Interviewer: The target is a thioredoxin domain-containing protein from Staphylococcaceae, with this sequence: MKETISTEDILGNIRDRERYIIFGYATMCKTCDIAETMLSVAASTRGISYERINLNFYKTLIEVYQIRSAPALLLFKNGRLVKEVYAFQSVTYLNEVLTEFLIDED

The starting design is a 92-residue minibinder: NLAQAAKTILDLAADIMNIAKLVSSRFARNKKAQRIDRSIERARRRGEKDPEIALQLLRDLLSELVKEGLLKKEVAEDIMRKAVKFVREAAQ

Co-folded model of the target and the binder:
């Protein structure tokens, strides 16, 4: 019963939002749950949300952005992919990644 | 495999504890949080191999984060479901 965001809506969010975060998982991904746990804590402490998608159903996104594997964290600024994370490492690391992502260019 | 799962969960708990203390000085000074922190570090130092002990320490930490308003209850519950699933899969 869970509604699934369309590829068109994702591309619209990438285009229209100043910042957009995608967490991509896959059904045969042994490490994805722990990776998302790390991300969700880092994101929660900063009050930010992310789009959670099953990459198995988004072949166009995989091809356009050359997504290499799951888990994947994709950070978009002003329509551009500015960061890809595949080795999530730790909550501390992800907090650093999100801190840099949230810094204005000034 | 189970011993590695216990290590993974304890490392996650320590990691979450460190971030919580960084973002909230009130949490860092909380006596229950300090007790949980010491328990996590003792378990890590002794190389704790029992994933149930690791899961309980994680649960205690997440419960305290929810009480302090640093984490929504729903997020904590999801984290625990994922951690339990991870341990279960490591047993197979």
């Amino acid at each position: 019963m869970k509604e699934t965001i369309s590829t068109e809506d994702i591309l619209g969010n990438i285009r229209d939002r100043e910042r957009y975060i995608i967490f991509g998982y896959a059904t045969m991904c042994k490490t994805c749950d722990i990776a998302e746990t790390m991300l969700s804590v880092a994101a929660s402490t900063r009050g930010i949300s992310y789009e959670r998608i099953n990459l198995n159903f988004y072949k166009t996104l995989i091809e356009v952005y050359q997504i290499r594997s799951a888990p994947a964290l994709l950070l978009f600024k002003n329509g551009r992919l500015v960061k890809e994370v595949y080795a999530f490492q730790s909550v501390t690391y992800l907090n650093e990644v999100l801190t840099e992502f949230l810094i204005d260019e000034d | 495999n189970l011993a590695q799962a216990a290590k993974t969960i304890l490392d996650l708990a320590a990691d979450i504890m460190n971030i919580a203390k960084l973002v909230s000085s009130r949490f860092a000074r909380n006596k229950k949080a300090q007790r949980i922190d010491r328990s996590i570090e003792r378990a890590r130092r002794r190389g704790e191999k029992d994933p149930e002990i690791a899961l309980q320490l994680l649960r205690d930490l997440l419960s305290e984060l929810v009480k302090e308003g640093l984490l929504k209850k729903e997020v904590a519950e999801d984290i625990m479901r994922k951690a339990v699933k991870f341990v279960r899969e490591a047993a197979q």

How does it sit on the target?

Designer: All structures and outcomes here come from computation, not from experiment. On the binder's first helix, L12 and I16 rest against target T37 and V41, while D15 and I19 meet the target's stretch from S90 to N95. On the fifth helix, I79 and F86 contact target T37 and I34, and K82 and K85 form salt bridges with target E36 and D33.

Interviewer: That design is our first reference, and any variant that beats it takes its place. What does the first step, L22Y with I79V, do?

Designer: Binder L22 grazes target N95, and I79 lies against target T37. The pair is predicted to leave binding about the same, so the reference stays. Y22 finds no steady partner, V79 keeps its contact, and binder K82 replaces L12 against T37. Valine seems large enough to serve at position 79.

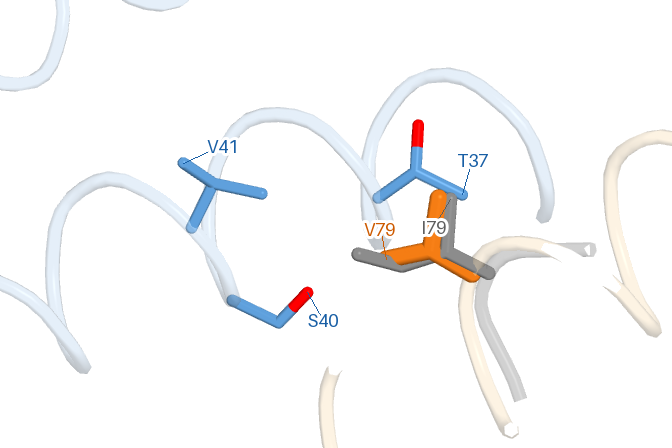
I79V near target T37, S40 and V41, with the old side chain gray, the new one orange and target residues blue. These views use one predicted model apiece and draw its polar contacts as dashes; the text goes by what most predictions agree on, which may be fewer bonds.

Interviewer: What about I16M with K82R?

Designer: Binder I16 touches target V41, while K82 leans on target D33 and pairs with E36. These substitutions are predicted to impair binding. The binder can't be placed reliably, so there are no contacts to explain why. Preserving hydrophobicity and charge is apparently not enough.

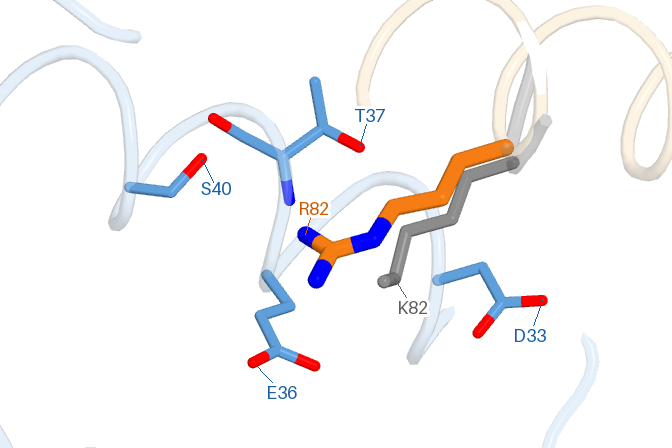
K82R beside target D33, E36, T37 and S40.

Interviewer: And D15L with F86T?

Designer: Binder D15 sits against target S90 and V91, hydrogen bonding to the V91 and T92 backbone and the T92 side chain. F86 contacts target I34. Predicted binding is severely impaired, and no dependable placement emerges. Leucine can't make those hydrogen bonds, though this step can't separate that loss from the missing aromatic ring.

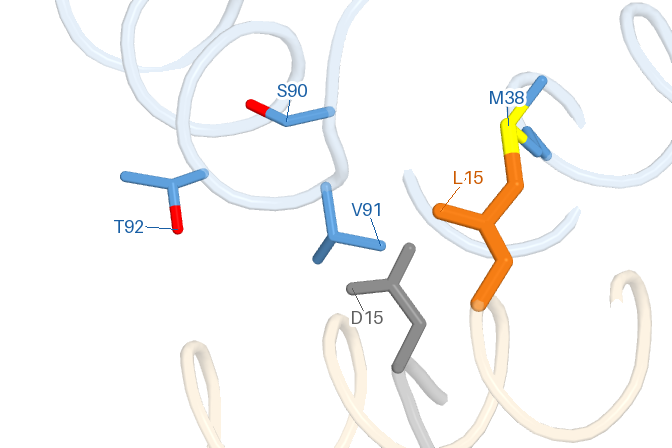
D15L among target M38, S90, V91 and T92.

Interviewer: How does I19V fare?

Designer: Binder I19 nestles against target V91, T92 and N95. Shortening it is predicted to improve binding greatly, and this variant becomes the reference. V19 keeps the same partners, and the backbone of binder L70 gains a hydrogen bond to target S44. The smaller side chain may let the binder settle more closely, bringing that loop within reach.

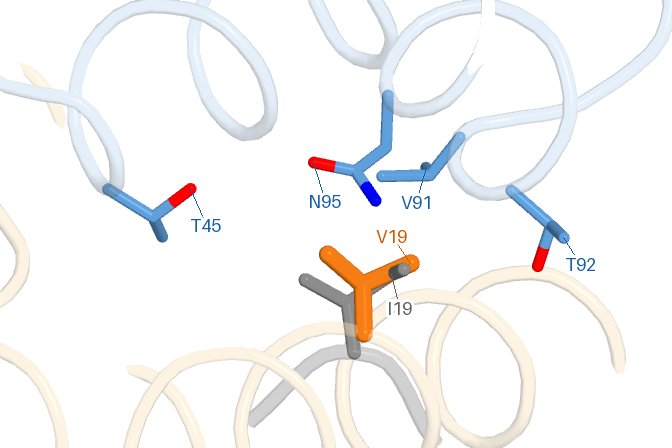
I19V with target T45, V91, T92 and N95.

Interviewer: What happens with D15L alone?

Designer: It removes the aspartate that bonds to target V91 and T92. That by itself is predicted to impair binding sharply, again leaving the binder's position uncertain. Those target residues begin a helix, where backbone NH groups lack their usual partners. Aspartate probably caps that helix end, which a hydrocarbon side chain cannot do.

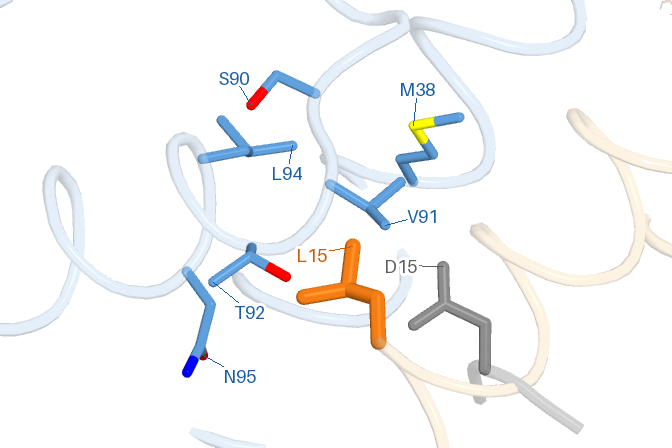
D15L facing target S90, V91, T92 and their neighbors.

Interviewer: The next step combines V75L and K82A.

Designer: Binder V75 just reaches target S40, and K82 has its salt bridge to target E36. The prediction is heavily impaired binding, with no trustworthy arrangement of the complex. Losing the lysine's charge and reach is a plausible cause, but the larger leucine could contribute too.

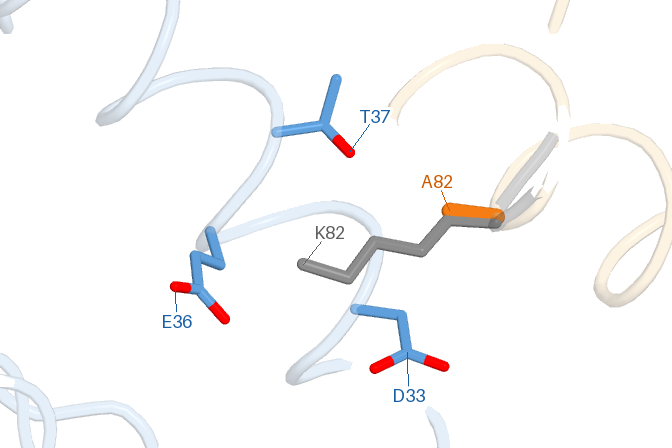
K82A opposite target D33, E36 and T37.

Interviewer: And K82H by itself?

Designer: This replaces the same lysine, which spans target D33 and E36. Binding is predicted to be greatly impaired. H82 still touches D33, but the salt bridge is gone, as is the bond from binder L70 to target S44. Histidine is shorter and mostly neutral, so it probably suits this acidic patch poorly.

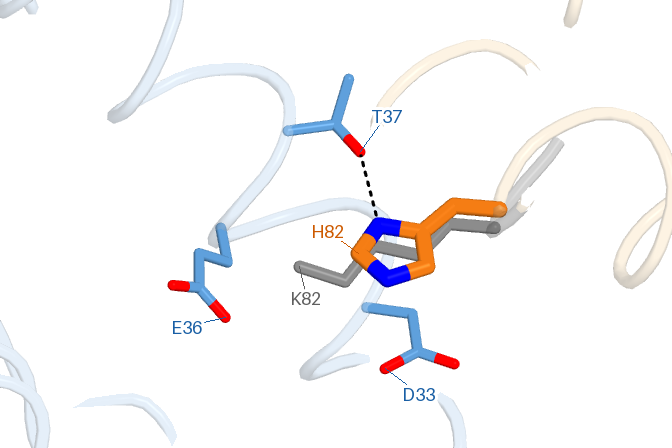
K82H near target D33, E36 and T37.

Interviewer: What does K85E do, one turn along the helix?

Designer: Binder K85 forms a salt bridge with target D33. Reversing its charge is predicted to impair binding strongly. E85 holds no lasting contact, presumably because an attraction has become a repulsion between two carboxylates.

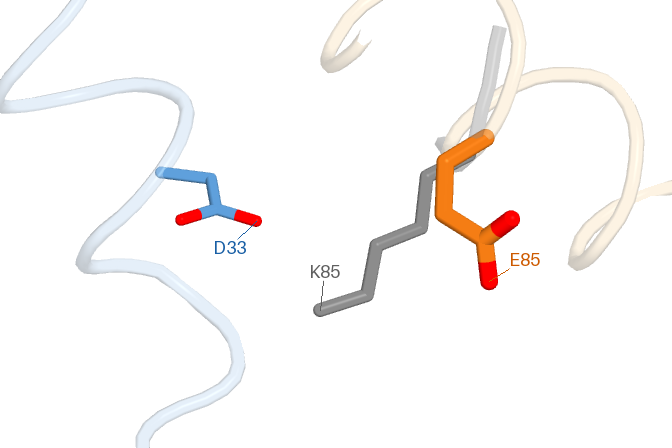
K85E and target D33.

Interviewer: How about R29K with L70V?

Designer: Binder R29, on the second helix, has no regular target contact, while L70 hydrogen bonds through its backbone to target S44 and T45. Predicted binding hardly changes, so the reference still carries only I19V. K29 remains unengaged, and V70 only brushes S44 and T45. Binder K82 gains contact with target E36, which might offset the looser loop.

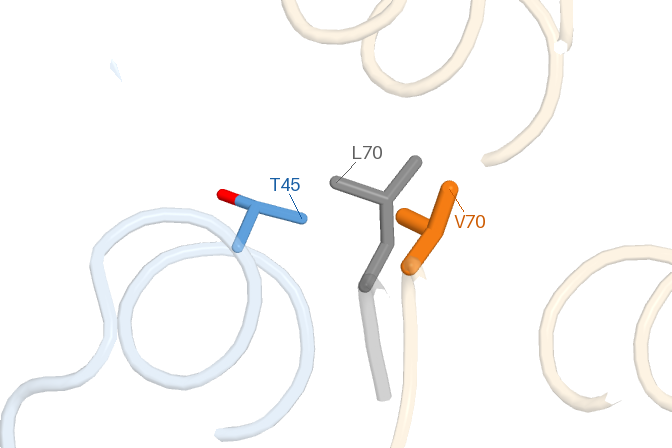
L70V next to target T45.

Interviewer: What comes of V19S with L65M?

Designer: Binder V19 lies against target V91, T92 and N95, and L65, on the fourth helix, has no stable contact. Together the substitutions are predicted to improve binding, and both enter the reference. S19 stays against V91 and hydrogen bonds to N95, while M65 lightly touches target V41 and T45. A small polar residue may suit that partly polar site, or methionine's reach may help. This step doesn't distinguish them.

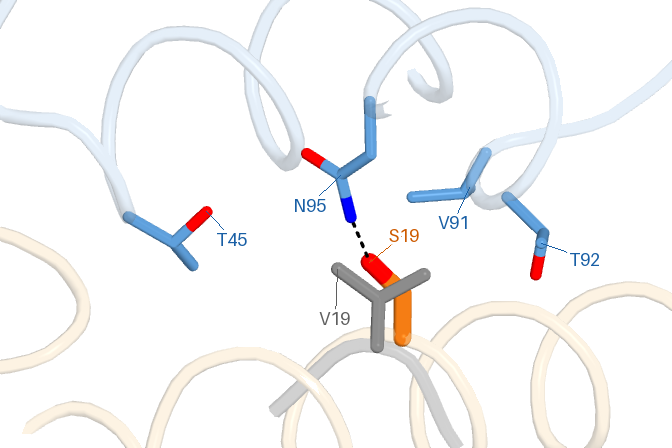
V19S among target T45, V91, T92 and N95.

Interviewer: And S19I with V75Y?

Designer: Binder S19 has that bond to target N95, and V75 skims target S40. This combination is predicted to impair binding by a wide margin. I19 contacts target V91, T92 and N95, Y75 meets target S44, and binder F86 picks up target I34, so added contact is no guarantee of a better fit. Crowding at position 19 would agree with valine's earlier advantage over isoleucine, though the tyrosine may also be too bulky.

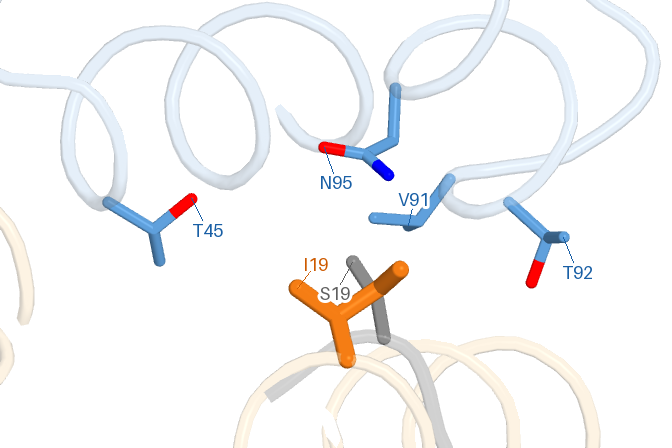
S19I beside target T45, V91, T92 and N95.

Interviewer: What is the effect of L12K?

Designer: Binder L12 rests on target T37. Lysine there is predicted to impair binding severely. It makes only glancing contact with target I34 and M38, and binder D15 loses its bond to the target T92 backbone. New contacts from binder K72 and V75 to target S44 and S40 don't compensate. A charge probably sits badly on this largely nonpolar surface and disturbs the nearby cap.

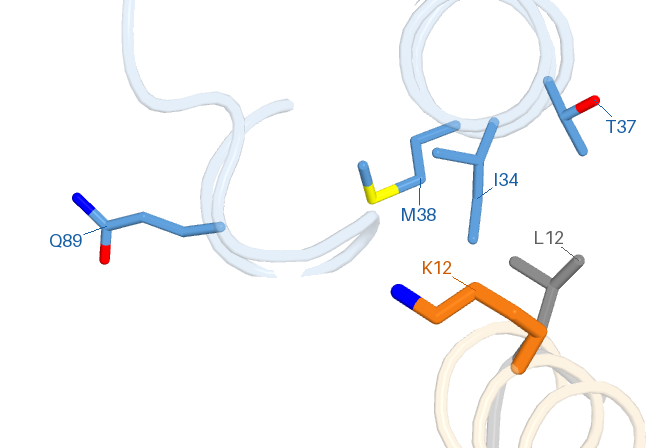
L12K with target I34, T37, M38 and Q89.

Interviewer: Now I79V appears with A83Q.

Designer: Binder I79 contacts target T37, and A83 has no consistent partner. The pair is predicted to improve binding, giving a new reference. V79 keeps T37, and Q83 grazes target I34 and T37. Elsewhere, binder L12 gains target I34, V75 settles against target S40, and the K72 backbone bonds to target S44. Binder K82 is no longer close to the like-charged target R52, although S19 loses its bond to target N95. The interface seems to shift as a whole, and neither substitution can take sole credit.

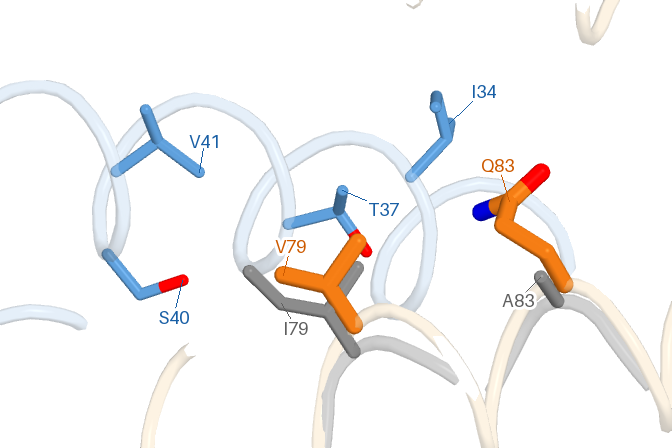
I79V and A83Q along target I34, T37, S40 and V41.

Interviewer: What does L70V do alone, on this reference?

Designer: Binder L70 shares a backbone-to-backbone hydrogen bond with target T45. The substitution is predicted to make little difference to binding and isn't kept. V70 lies against T45 without that bond, perhaps trading one modest interaction for another.

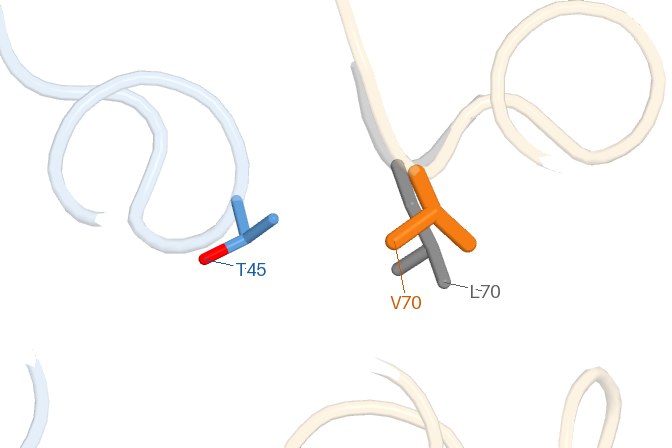
L70V alongside target T45.

Interviewer: And L22Y with K72Y?

Designer: Binder L22 now brushes target T92, and K72 bonds through its backbone to target S44. The two tyrosines are predicted to impair binding. Y22 just reaches target N95, while Y72 keeps the backbone bond and also leans on S44. These contacts don't explain the decline.

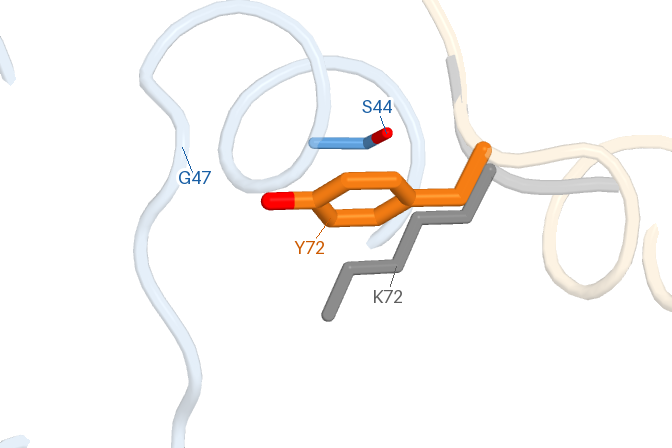
K72Y near target S44 and G47.

Interviewer: How does L12F with Q83A compare?

Designer: Binder L12 covers target I34 and T37, both of which Q83 touches lightly. Predicted binding is impaired. F12 contacts target T37 and V91 but not I34, A83 has no steady partner, and binder K82 loses its salt bridge to target E36. The ring may displace the binder, or the glutamine may have helped hold it in position.

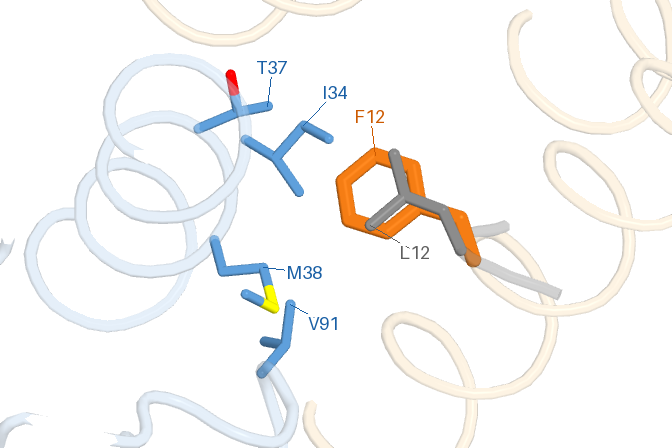
L12F among target I34, T37, M38 and V91.

Interviewer: What about N18R?

Designer: Binder N18 hydrogen bonds to target T92. Binding is predicted to stay about level, and the reference is unchanged. R18 only skims T92, which suggests that the asparagine's bond contributes little.

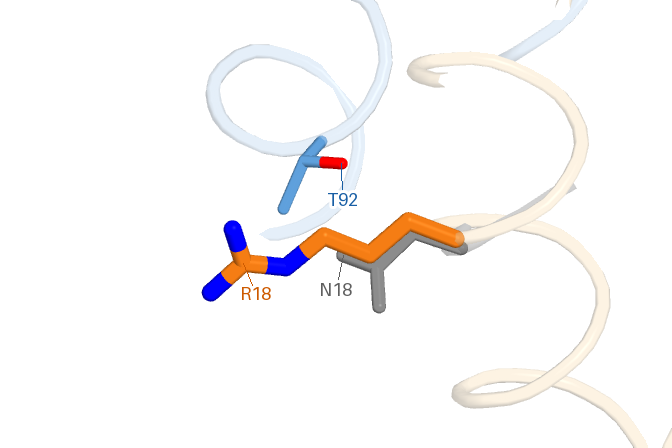
N18R beside target T92.

Interviewer: The next step pairs D15S with Q83L.

Designer: Binder D15 holds its hydrogen bonds to target V91 and T92, and Q83 grazes target I34 and T37. This step is predicted to impair binding. S15 keeps its contact and backbone bond with V91 but loses the bonds to T92. L83 faintly touches I34, and binder L12 loses that residue. Serine probably makes an incomplete cap, although the leucine may share the blame.

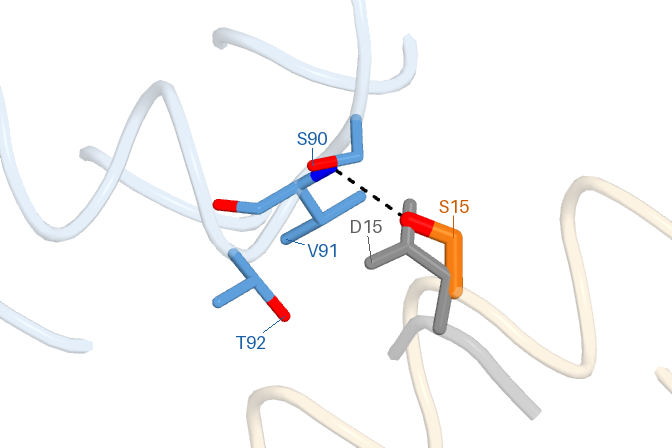
D15S facing target S90, V91 and T92.

Interviewer: And M65I?

Designer: Binder M65 makes light contact with target V41 and T45. Isoleucine in its place is predicted to impair binding. Like the original leucine, I65 has no steady target contact, so methionine's longer, flexible chain may be what spans the gap.

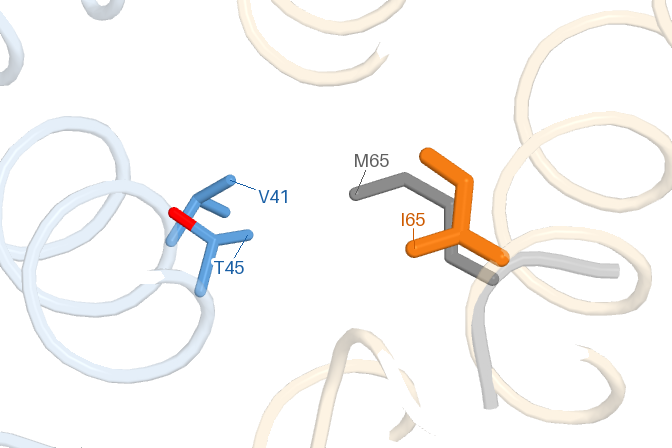
M65I opposite target V41 and T45.

Interviewer: Which design ranks highest overall?

Designer: The one carrying I19S, L65M, I79V and A83Q, which together are predicted to improve binding greatly over the start, with a confidently modelled interface. Its sequence is: NLAQAAKTILDLAADIMNSAKLVSSRFARNKKAQRIDRSIERARRRGEKDPEIALQLLRDLLSEMVKEGLLKKEVAEDVMRKQVKFVREAAQ

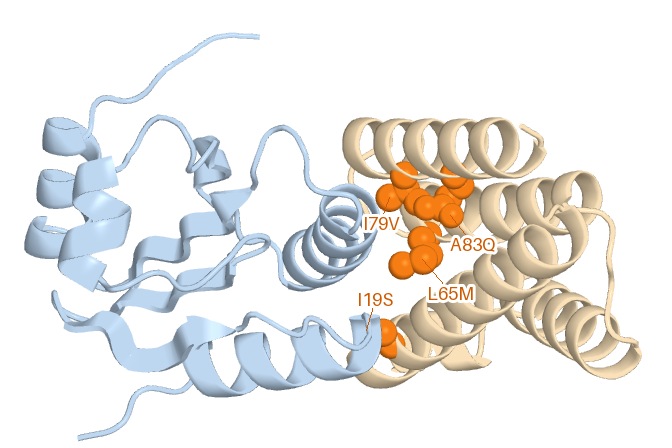
The whole final complex, with the target pale blue, the binder pale orange and side chains that differ from the start as orange spheres.

Interviewer: So what does this target want from a binder?

Designer: The predictions favor two polar anchors. One is binder D15, hydrogen bonding to the helix end at target V91 and T92. The other is binder K82 and K85, paired with target E36 and D33. Leucine at 15, histidine at 82 and glutamate at 85 each carry a large predicted cost.

Along target I34, T37 and V41, they favor moderately sized nonpolar side chains: binder L12, I16, L71, V75 and V79 line this face, although L71 is never varied. Position 19 does best small, as serine or valine, and position 65 prefers methionine to isoleucine. Glutamine looks useful at 83, but the evidence comes only from paired substitutions. The binder's loop at 70 and 72 meets target T45 and S44 through backbone hydrogen bonds, and positions 18 and 70 tolerate the substitutions tried.

The predictions argue against lysine at 12 and isoleucine at 19. Less certainly, since each comes with another substitution, they also disfavor aromatic rings at 12, 72 and 75.